# Reading a nanobody interface on a bromodomain

The starting design is a nanobody that sits against helices and loops of the bromodomain of *Caenorhabditis elegans* bromodomain adjacent to zinc finger domain protein 2, using all three CDRs and part of its framework. All structures and binding changes here are computed predictions, not laboratory measurements.

Target sequence: LPKNMNKELCQLMLDELVVQANALPFLEPVNPKLVPGYKMIISKPMDLKTIRQKNEKLIYETPEDFAEDIELMFANCRQFNIDHSEIGRAGISLHKFFQKRWKQL

Starting nanobody: EVQLVESGGGVVQPGGSLRLSCAASGFTFSEYAMAWYRQAAGIERELIASILTDGTAYYVDSVKGRFTISRDNSENTMYLQMNSLRAEDTGLYYCARWGQGYSPELYWGQGTLVTVSS

In silico complex, binder last:
């Protein structure tokens, strides 16, 4: 896809993600000051704000590159949080929403 | 201790306006994204608006153009201006601060009730 069309596809996906009920924990980077030890466990943090910034800068050469960062965000959530915790459940639910919706796009 | 206290709910006629407030304490307010959620009877709590630390706001489609989220970091307070209210807006409105990682819980206030009826 041309980079401009790729950008708009990814923007649409991001716009849908940020308004989901379970989106709040993922809207901005985890603040290491507020979560001591996070960076010791999670080597490559990722969040929806960072992904949007990368998309606006045309960093994603393909839609698959964008999806890789989304998957990284959810993998980080599963790595740091117990699945049945509130944030763990939010991550699992939002991830399922992404997988379903991304396939449709 | 994180505390979030909602106020400003009440009974209003369709087409009316209300302004909700969320007074925050126990954390550095300016460092957190904040959100308003709404819960109608028998329905899961839904996100309706969020505001990031830089003031960027997101809205669900059902409230876009009618509701405005804002924050005043000097007063540790978030607001929701609700205009053109409809019966479907009836519900319990909660402000929320998200928990980060290791302390995984979203923090909620007690809620403030909004009833839109004639």
């Amino acid at each position: 896809l041309p980079k401009n069309m790729n950008k708009e596809l990814c923007q649409l996906m991001l716009d849908e993600l940020v308004v989901q009920a379970n989106a709040l924990p993922f809207l901005e980077p985890v603040n290491p000051k507020l979560v001591p030890g996070y960076k010791m466990i999670i080597s490559k943090p990722m969040d929806l704000k960072t992904i949007r910034q990368k998309n606006e800068k045309l960093i994603y050469e393909t839609p698959e590159d964008f999806a890789e960062d989304i998957e990284l965000m959810f993998a980080n959530c599963r790595q740091f949080n117990i699945d049945h915790s509130e944030i763990g459940r939010a991550g699992i639910s939002l991830h399922k929403f992404f997988q379903k919706r991304w396939k449709q796009l | 201790e994180v505390q979030l206290v909602e106020s400003g709910g009440g009974v209003v006629q369709p087409g009316g306006s209300l302004r909700l407030s969320c007074a925050a304490s126990g954390f550095t307010f300016s460092e957190y994204a904040m959100a308003w959620y709404r819960q109608a009877a028998g329905i899961e709590r839904e996100l309706i608006a969020s505001i990031l630390t830089d003031g960027t706001a997101y809205y669900v489609d059902s409230v876009k153009g009618r509701f405005t989220i804002s924050r005043d970091n000097s007063e540790n307070t978030m607001y929701l201006q609700m205009n053109s209210l409809r019966a479907e807006d009836t519900g319990l409105y909660y402000c929320a601060r998200w928990g980060q990682g290791y302390s995984p819980e979203l923090y909620w206030g007690q809620g403030t009730l909004v009833t839109v009826s004639s």

Numbering runs sequentially along each chain, not by an antibody scheme, and residues belong to the nanobody unless marked as the target's.

In CDR1, Glu31 forms a salt bridge with target Lys33. In CDR2, Leu52 rests on target Leu27 and Glu28, Thr53 hydrogen-bonds to that glutamate, and Asp54 pairs with target Lys49. In CDR3, Trp98 covers target Leu24 and Pro25, while Pro104 meets target Ile87. Framework residues Tyr37, Leu47 and Val60 lie along target Val19 to Ala21. Each round mutates the current lead, the best design so far.

## Round 1

What do Ser30→Asp, Tyr32→His and Ala33→Leu do together in CDR1?

Predicted binding is improved, and all three are carried forward. Ala33 only grazed target Leu24 and Glu28, whereas leucine packs against both and against target Leu27. His32 keeps the tyrosine's contact with target Leu34, and position 30 has no lasting contact before or after. Better nonpolar filling by Leu33 is the likeliest explanation, though it is not tested alone.

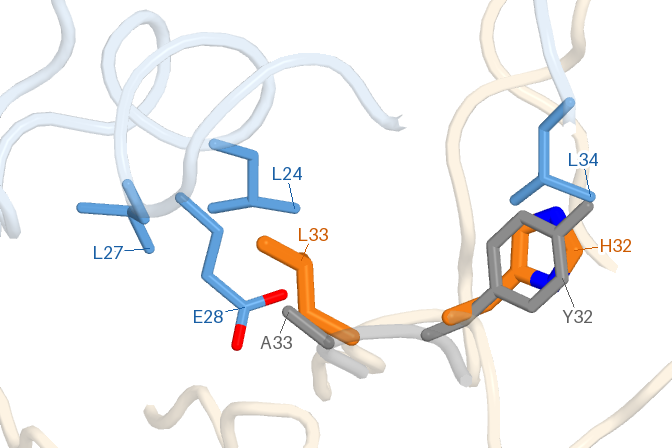
Ala33→Leu and Tyr32→His, with old side chains gray, new ones orange, and target Leu24, Leu27, Glu28 and Leu34 blue. Dashes in these pictures mark polar contacts in a single prediction; the discussion ignores those that don't recur across predictions.

## Round 2

How does the current lead respond to Leu33→Phe, Leu52→Met and Ser103→Lys?

It is predicted to bind much more weakly. Both leucines lay against target Leu27 and Glu28, while Ser103 in CDR3 had no steady partner. The variant cannot be placed reliably, so its contacts are unknown. A bulky ring and a flexible methionine may fit this patch less well than branched leucines.

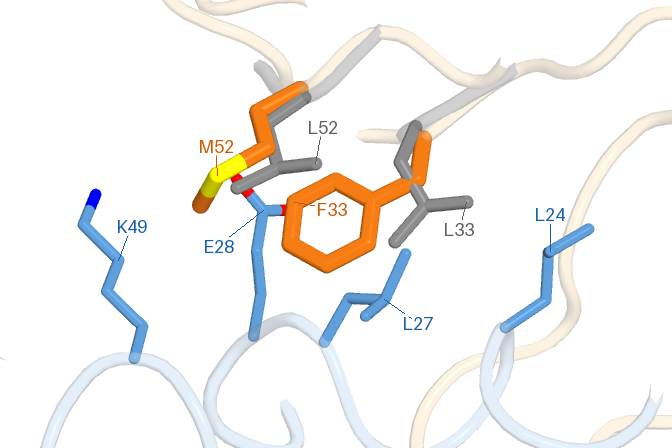
Leu33→Phe and Leu52→Met, overlaid on the earlier pose near target Leu24, Leu27 and Glu28.

## Round 3

What follows from Glu31→Lys, Leu52→Arg and Glu105→Asn?

The calculation strongly disfavors the set and finds no dependable pose. Lys31 would face its former salt-bridge partner, target Lys33, with a like charge, and Arg52 would bring charge onto target Leu27. Any relief from removing the Glu105 charge near target Glu86 is apparently outweighed.

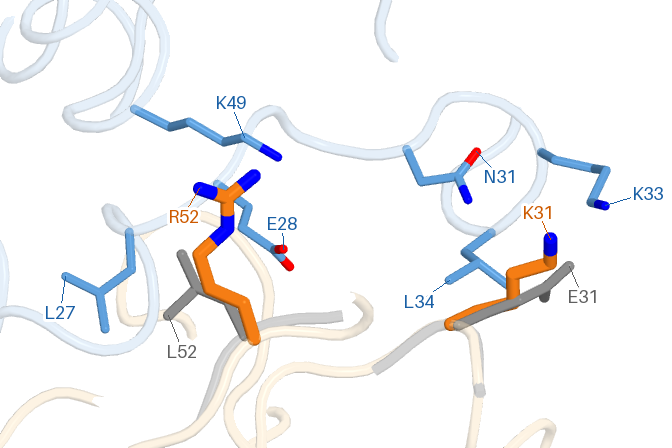
Leu52→Arg and Glu31→Lys, overlaid on the earlier pose near target Leu27, Glu28 and Lys33.

## Round 4

Do Leu33→His, Trp98→Tyr and Glu105→Asp help or hurt?

They are predicted to be highly deleterious, leaving the binding mode uncertain. Histidine puts a polar ring where Leu33 met target Leu24 and Leu27. Tyrosine offers less surface than Trp98, which touches target Pro25, Glu86 and Ile87 in the current lead. Packing probably suffers, while Asp105 keeps the negative charge that sat near target Glu86.

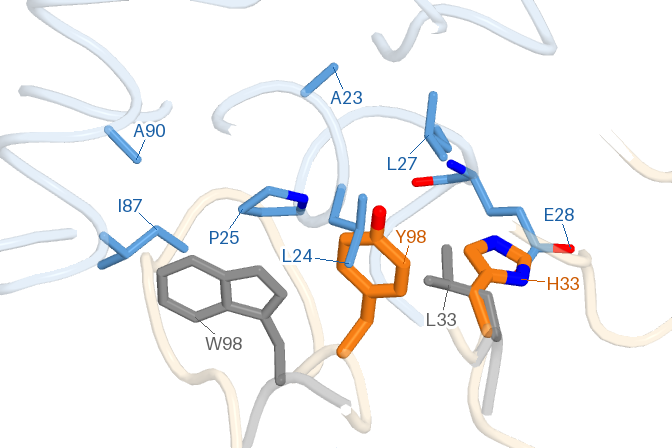
Trp98→Tyr and Leu33→His, overlaid on the earlier pose near target Leu24, Pro25, Leu27 and Ile87.

## Round 5

What happens when Asp54→Arg, Ser103→Lys and Glu105→Arg add positive charge?

Predicted binding is sharply reduced, and no trustworthy pose emerges. Arg105 could in principle attract target Glu86, but Arg54 would turn the salt bridge with target Lys49 into a repulsion. That reversal is a plausible cause, although the mutations cannot be separated.

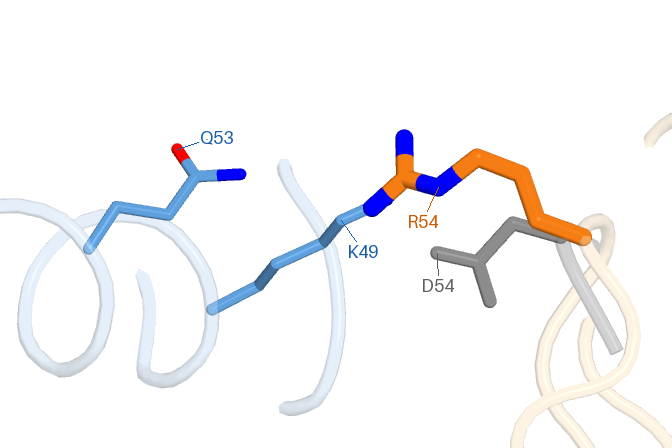
Asp54→Arg, overlaid on the earlier pose near target Lys49 and Gln53.

## Round 6

What does Leu52→Glu do alone?

By the model, the nanobody is far less likely to bind, and it has no settled position. Leu52 lay on target Leu27 and Glu28. A carboxylate there would probably shed water against the first and repel the second.

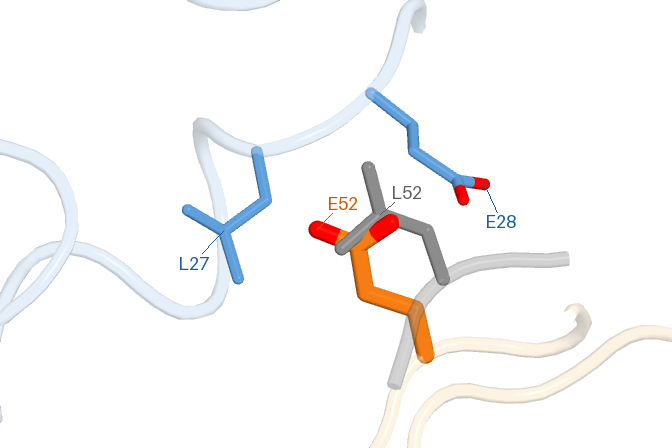
Leu52→Glu beside target Leu27 and Glu28.

## Round 7

How do Thr53→His, Tyr102→Trp and Glu105→His fare?

They are heavily disfavored by the calculation, with no reliable complex to inspect. Thr53 held target Glu28 through packing and hydrogen bonds, a geometry histidine may not reproduce. Tryptophan also enlarges the CDR3 ring that met target Phe80. Removing the acid near target Glu86 does not rescue the set.

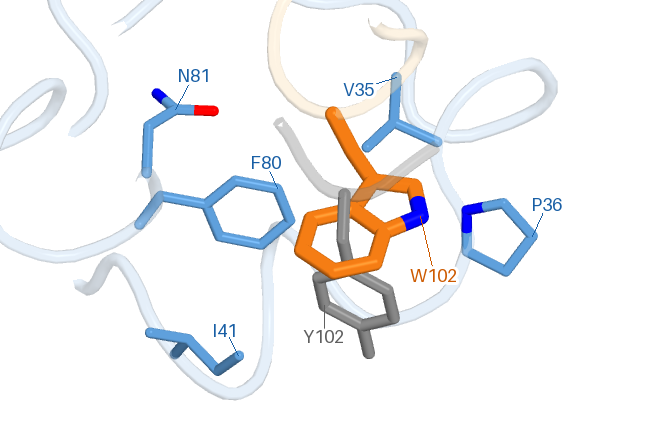
Tyr102→Trp near target Val35, Pro36, Ile41 and Phe80.

## Round 8

What is the effect of Leu33→His, Tyr58→Arg and Ser103→Gly?

The variant is predicted to bind far more weakly, and its placement is unresolved. Leu33 and CDR2's Tyr58 both covered target Leu27, with the tyrosine also reaching target Val18. Polar replacements may suit this hydrophobic surface poorly, and glycine could loosen CDR3.

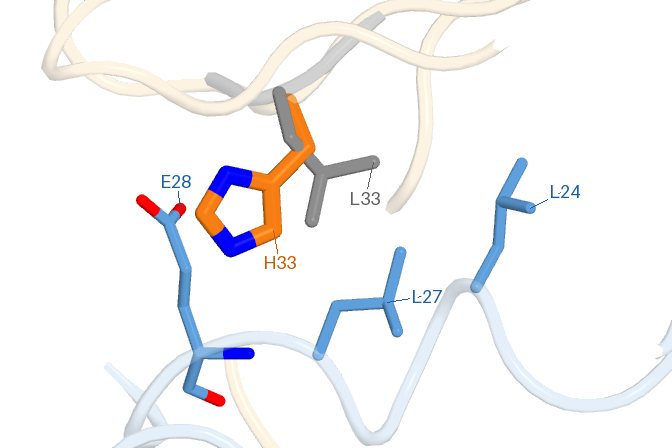
Leu33→His, overlaid on the earlier pose near target Leu24, Leu27 and Glu28.

## Round 9

How does CDR2 take Ser50→Asp, Leu52→Phe and Tyr58→Arg?

Predicted binding is greatly reduced, without a convincing pose. Ser50 sat just within reach of target Leu24 and Leu27, so aspartate might bury a charge there. Phe52 stays nonpolar but changes shape, and Arg58 gives up the ring that lay on target Val18 and Leu27.

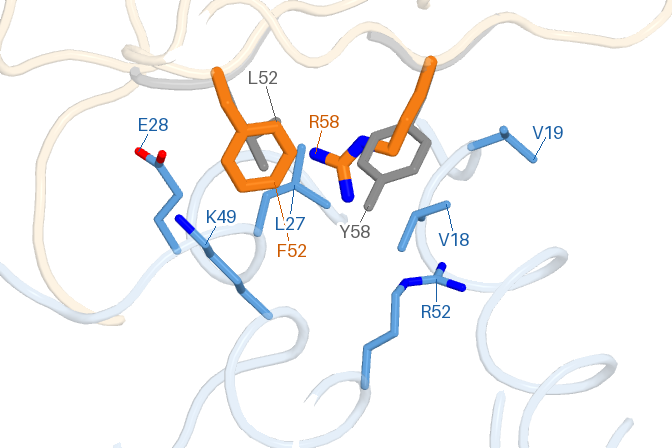
Tyr58→Arg and Leu52→Phe, overlaid on the earlier pose near target Val18, Leu27, Glu28 and Arg52.

## Round 10

What comes of Leu52→Tyr, Gln100→Met and Leu106→Ala?

The combination is predicted to be severely deleterious and cannot be positioned with confidence. In CDR3, Gln100 touched target Leu34, and the Leu106 backbone hydrogen-bonded to target Glu86. Alanine could keep that bond but may support the loop less well, while Tyr52 may crowd target Leu27 and Glu28.

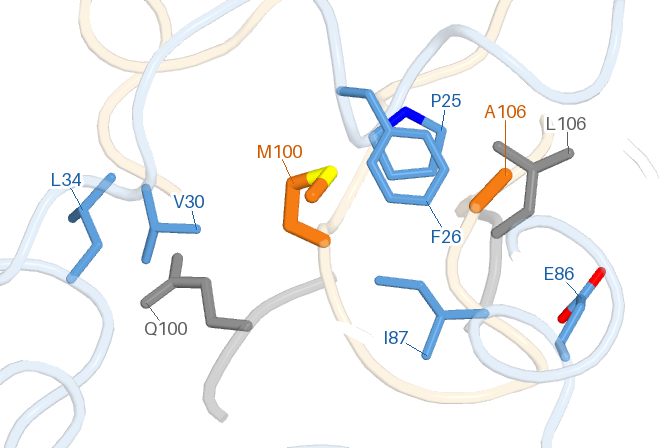
Gln100→Met and Leu106→Ala, overlaid on the earlier pose near target Pro25, Leu34, Glu86 and Ile87.

## Round 11

What does Pro104→Val do in CDR3?

The nanobody is predicted to bind more tightly, and Val104 joins the current lead. Valine keeps the packing against target Ile87 and adds a backbone-to-backbone hydrogen bond with it. Proline lacks an amide hydrogen and restricts the chain, so replacing it plausibly permits this pairing. Nearby, Tyr102 gains contact with target Ile82, although His32 leaves target Leu34.

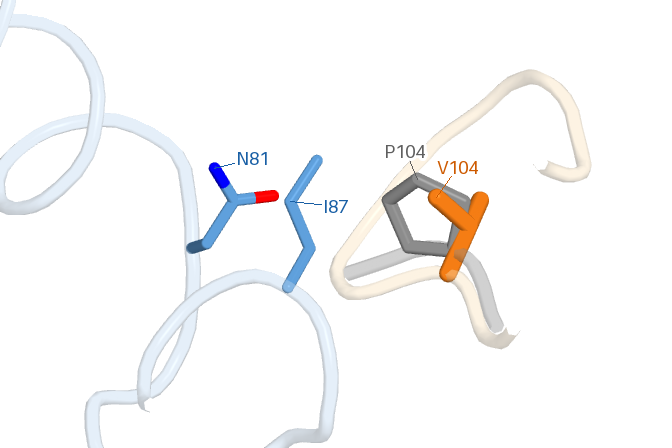
Pro104→Val beside target Asn81 and Ile87.

## Round 12

Does Tyr59→Asn in CDR2 make a difference?

Predicted binding is reduced, so Tyr59 stays. Either side chain only brushes target Val19, and the direct contacts do not explain the result. The effect may be indirect: Leu33, Trp98 and Tyr102 lose touch with target Glu28, Ala90 and Ile82 respectively, though Gln100 gains a hydrogen bond to the backbone of target Asn31.

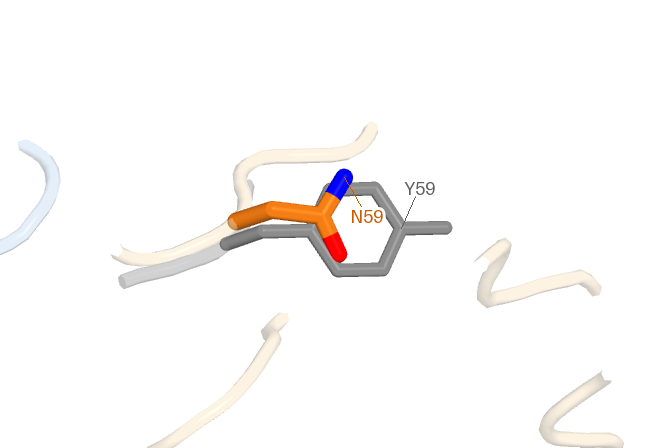
Tyr59→Asn, with no target residue close enough to be drawn.

## Round 13

How do Trp98→His, Tyr102→Phe and Val104→Pro change the picture?

The calculation strongly disfavors them. Trp98 spanned target Leu24, Pro25, Glu86, Ile87 and Ala90, but histidine reaches only the leucine. Phe102 keeps target Phe80 and loses target Ile82, and the restored proline forfeits the backbone bond to target Ile87. Together these losses probably loosen CDR3's hold.

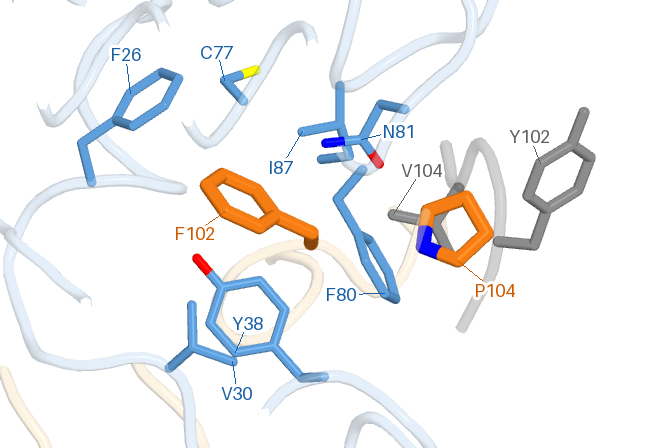
Tyr102→Phe and Val104→Pro near target Phe80, Asn81 and Ile87, with the old binder overlaid on the new pose.

## Round 14

What results from Met34→Ser, Leu52→Gln and Trp98→Arg?

The model rates this variant much less likely to bind and gives it no firm pose. Met34 in CDR1 had no steady target contact. The other mutations replace hydrophobic side chains that covered target Leu27 and the target's Leu24–Pro25 patch, so either could contribute.

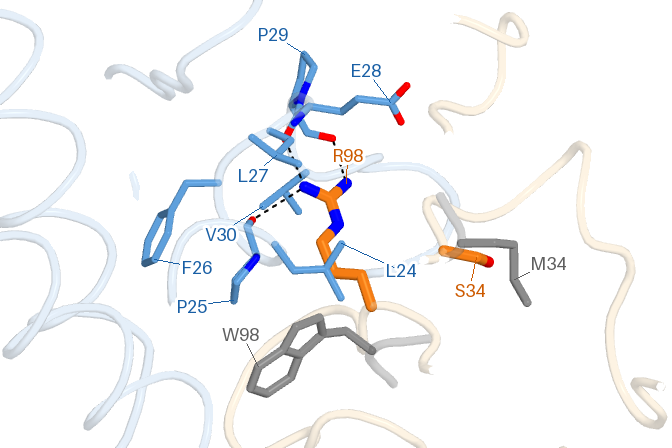
Trp98→Arg and Met34→Ser beside the target stretch from Leu24 to Val30.

## Round 15

Where do Glu31→Ser, Leu52→Phe and Tyr58→Arg take the design?

Predicted binding falls steeply, and the new contacts cannot be read reliably. Serine cannot maintain the salt bridge with target Lys33. Phe52 and Arg58 also appeared together in round 9, which suggests that the pair disturbs packing around target Leu27.

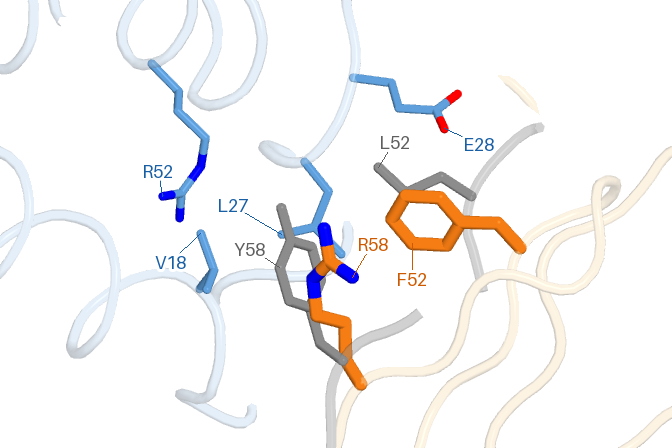
Leu52→Phe and Tyr58→Arg near target Val18, Leu27, Glu28 and Arg52.

## Round 16

What about Ala35→Lys, Leu52→Asn and Ser103→Gln?

These are predicted to be very deleterious, with no credible pose. Lysine is long and charged where little Ala35 met target Leu24, and asparagine makes position 52 polar. In the current lead, Ser103 hydrogen-bonds with target Asn81 and Ile82, an arrangement the longer glutamine may upset.

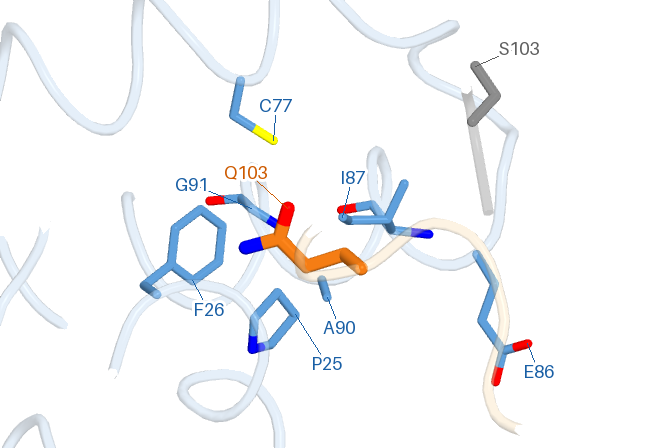
Ser103→Gln, overlaid on the earlier pose near target Glu86, Ile87 and Ala90.

## Round 17

What does Trp98→Arg do by itself?

The variant is predicted to bind much more weakly. Arginine still touches target Leu24 and hydrogen-bonds to the backbone of target Pro25 and Glu28, but gives up target Glu86, Ile87 and Ala90. Tyr37 and Leu47 also leave target Leu24, and Tyr58 leaves target Leu27. In this setting, the new bonds apparently do not repay the lost packing.

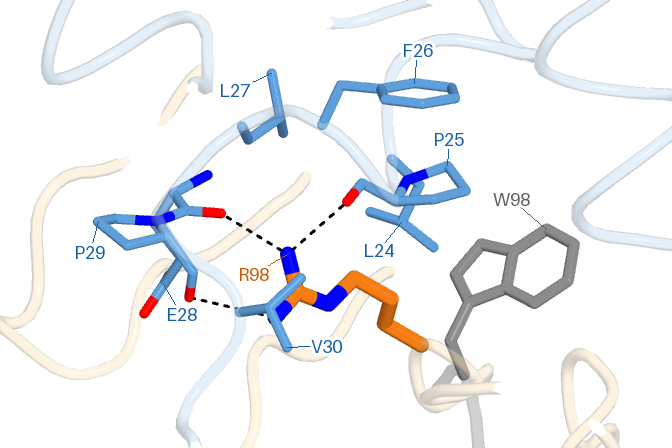
Trp98→Arg near target Leu24, Pro25 and Glu28.

## Round 18

And Leu52→Gln by itself?

It is strongly disfavored by the calculation, and the pose becomes indeterminate. Glutamine is neutral, so repulsion from target Glu28 is unlikely to be the whole story of round 6. The site over target Leu27 seems to need leucine's nonpolar character, and perhaps its shape.

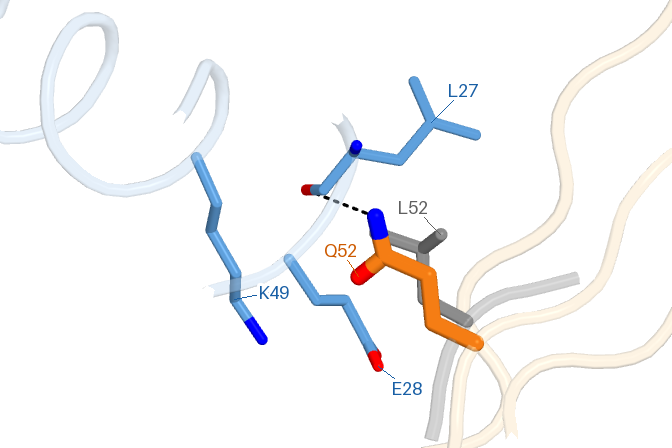
Leu52→Gln beside target Leu27, Glu28 and Lys49.

## Round 19

What results from Phe29→Asp, Met34→Ser and Trp98→Arg?

Predicted binding is improved, and all three enter the current lead. The pose shifts, and Arg98 now lies against target Pro25 and Glu28 while hydrogen-bonding to the backbone of target Pro25, Glu28 and Pro29. In CDR1, two previously uninvolved positions approach: Asp29 contacts target Leu34, and Ser34 skims target Leu24. Tyr37 moves from target Leu24 to target Ala21.

Arg98 alone was disfavored, so one or both CDR1 mutations probably allow a pose in which its guanidinium group meets backbone carbonyls more favorably. Round 14 cannot show which, because it also carried Leu52→Gln.

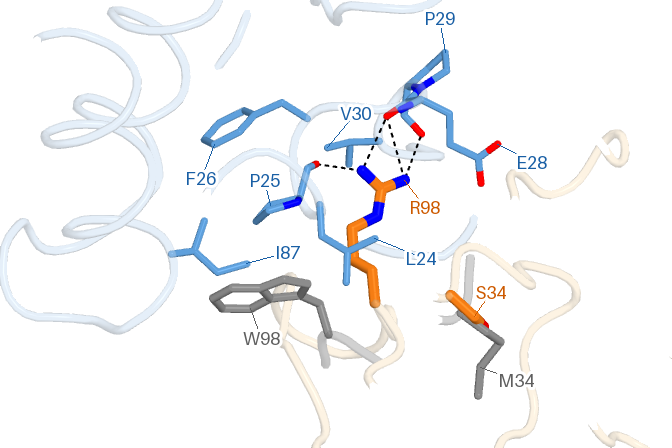
Trp98→Arg and Met34→Ser near target Leu24, Pro25, Glu28 and Pro29.

## What this target wants from a binder

The best design comes from round 19 and carries Phe29→Asp, Ser30→Asp, Tyr32→His, Ala33→Leu, Met34→Ser, Trp98→Arg and Pro104→Val. It is predicted to bind far more tightly than the start, with a confidently modelled interface.

Final nanobody: EVQLVESGGGVVQPGGSLRLSCAASGFTDDEHLSAWYRQAAGIERELIASILTDGTAYYVDSVKGRFTISRDNSENTMYLQMNSLRAEDTGLYYCARRGQGYSVELYWGQGTLVTVSS

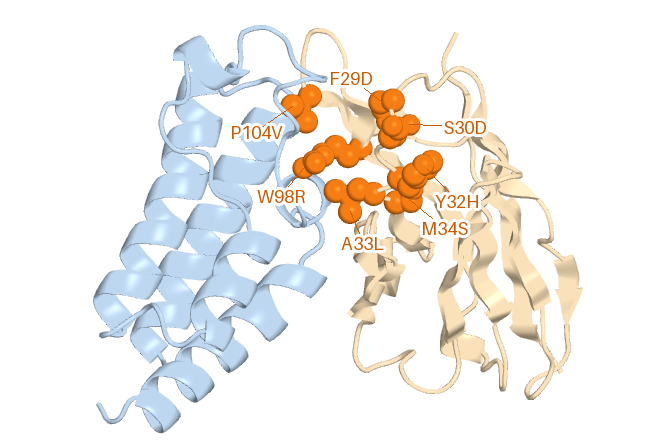
The final complex, with the target pale blue, the nanobody pale orange, and side chains that differ from the start as orange spheres.

The predictions favor compact nonpolar cover for target Leu24 and Leu27, supplied by Leu33, Ala35 and Leu52. Every variant replacing Leu52 was strongly disfavored, though only glutamate and glutamine were tested alone. Around this core, the favored designs keep Thr53 for target Glu28, acidic Asp54 for target Lys49 and aromatic Tyr58 for target Val18.

In CDR3, the predictions prefer valine to proline at 104, where it finally lies against target Val30, Val35 and Ile87, with Gln100 and Leu106 adding packing on either side. Position 98 takes tryptophan for broad packing, or arginine for backbone hydrogen bonds when accompanied by Asp29 and Ser34.

The calculations argue against polar residues at 52 and, less directly, against larger rings on the leucine patch or positive charges facing the target's lysines. Even positions with little direct contact, such as Tyr59, call for care.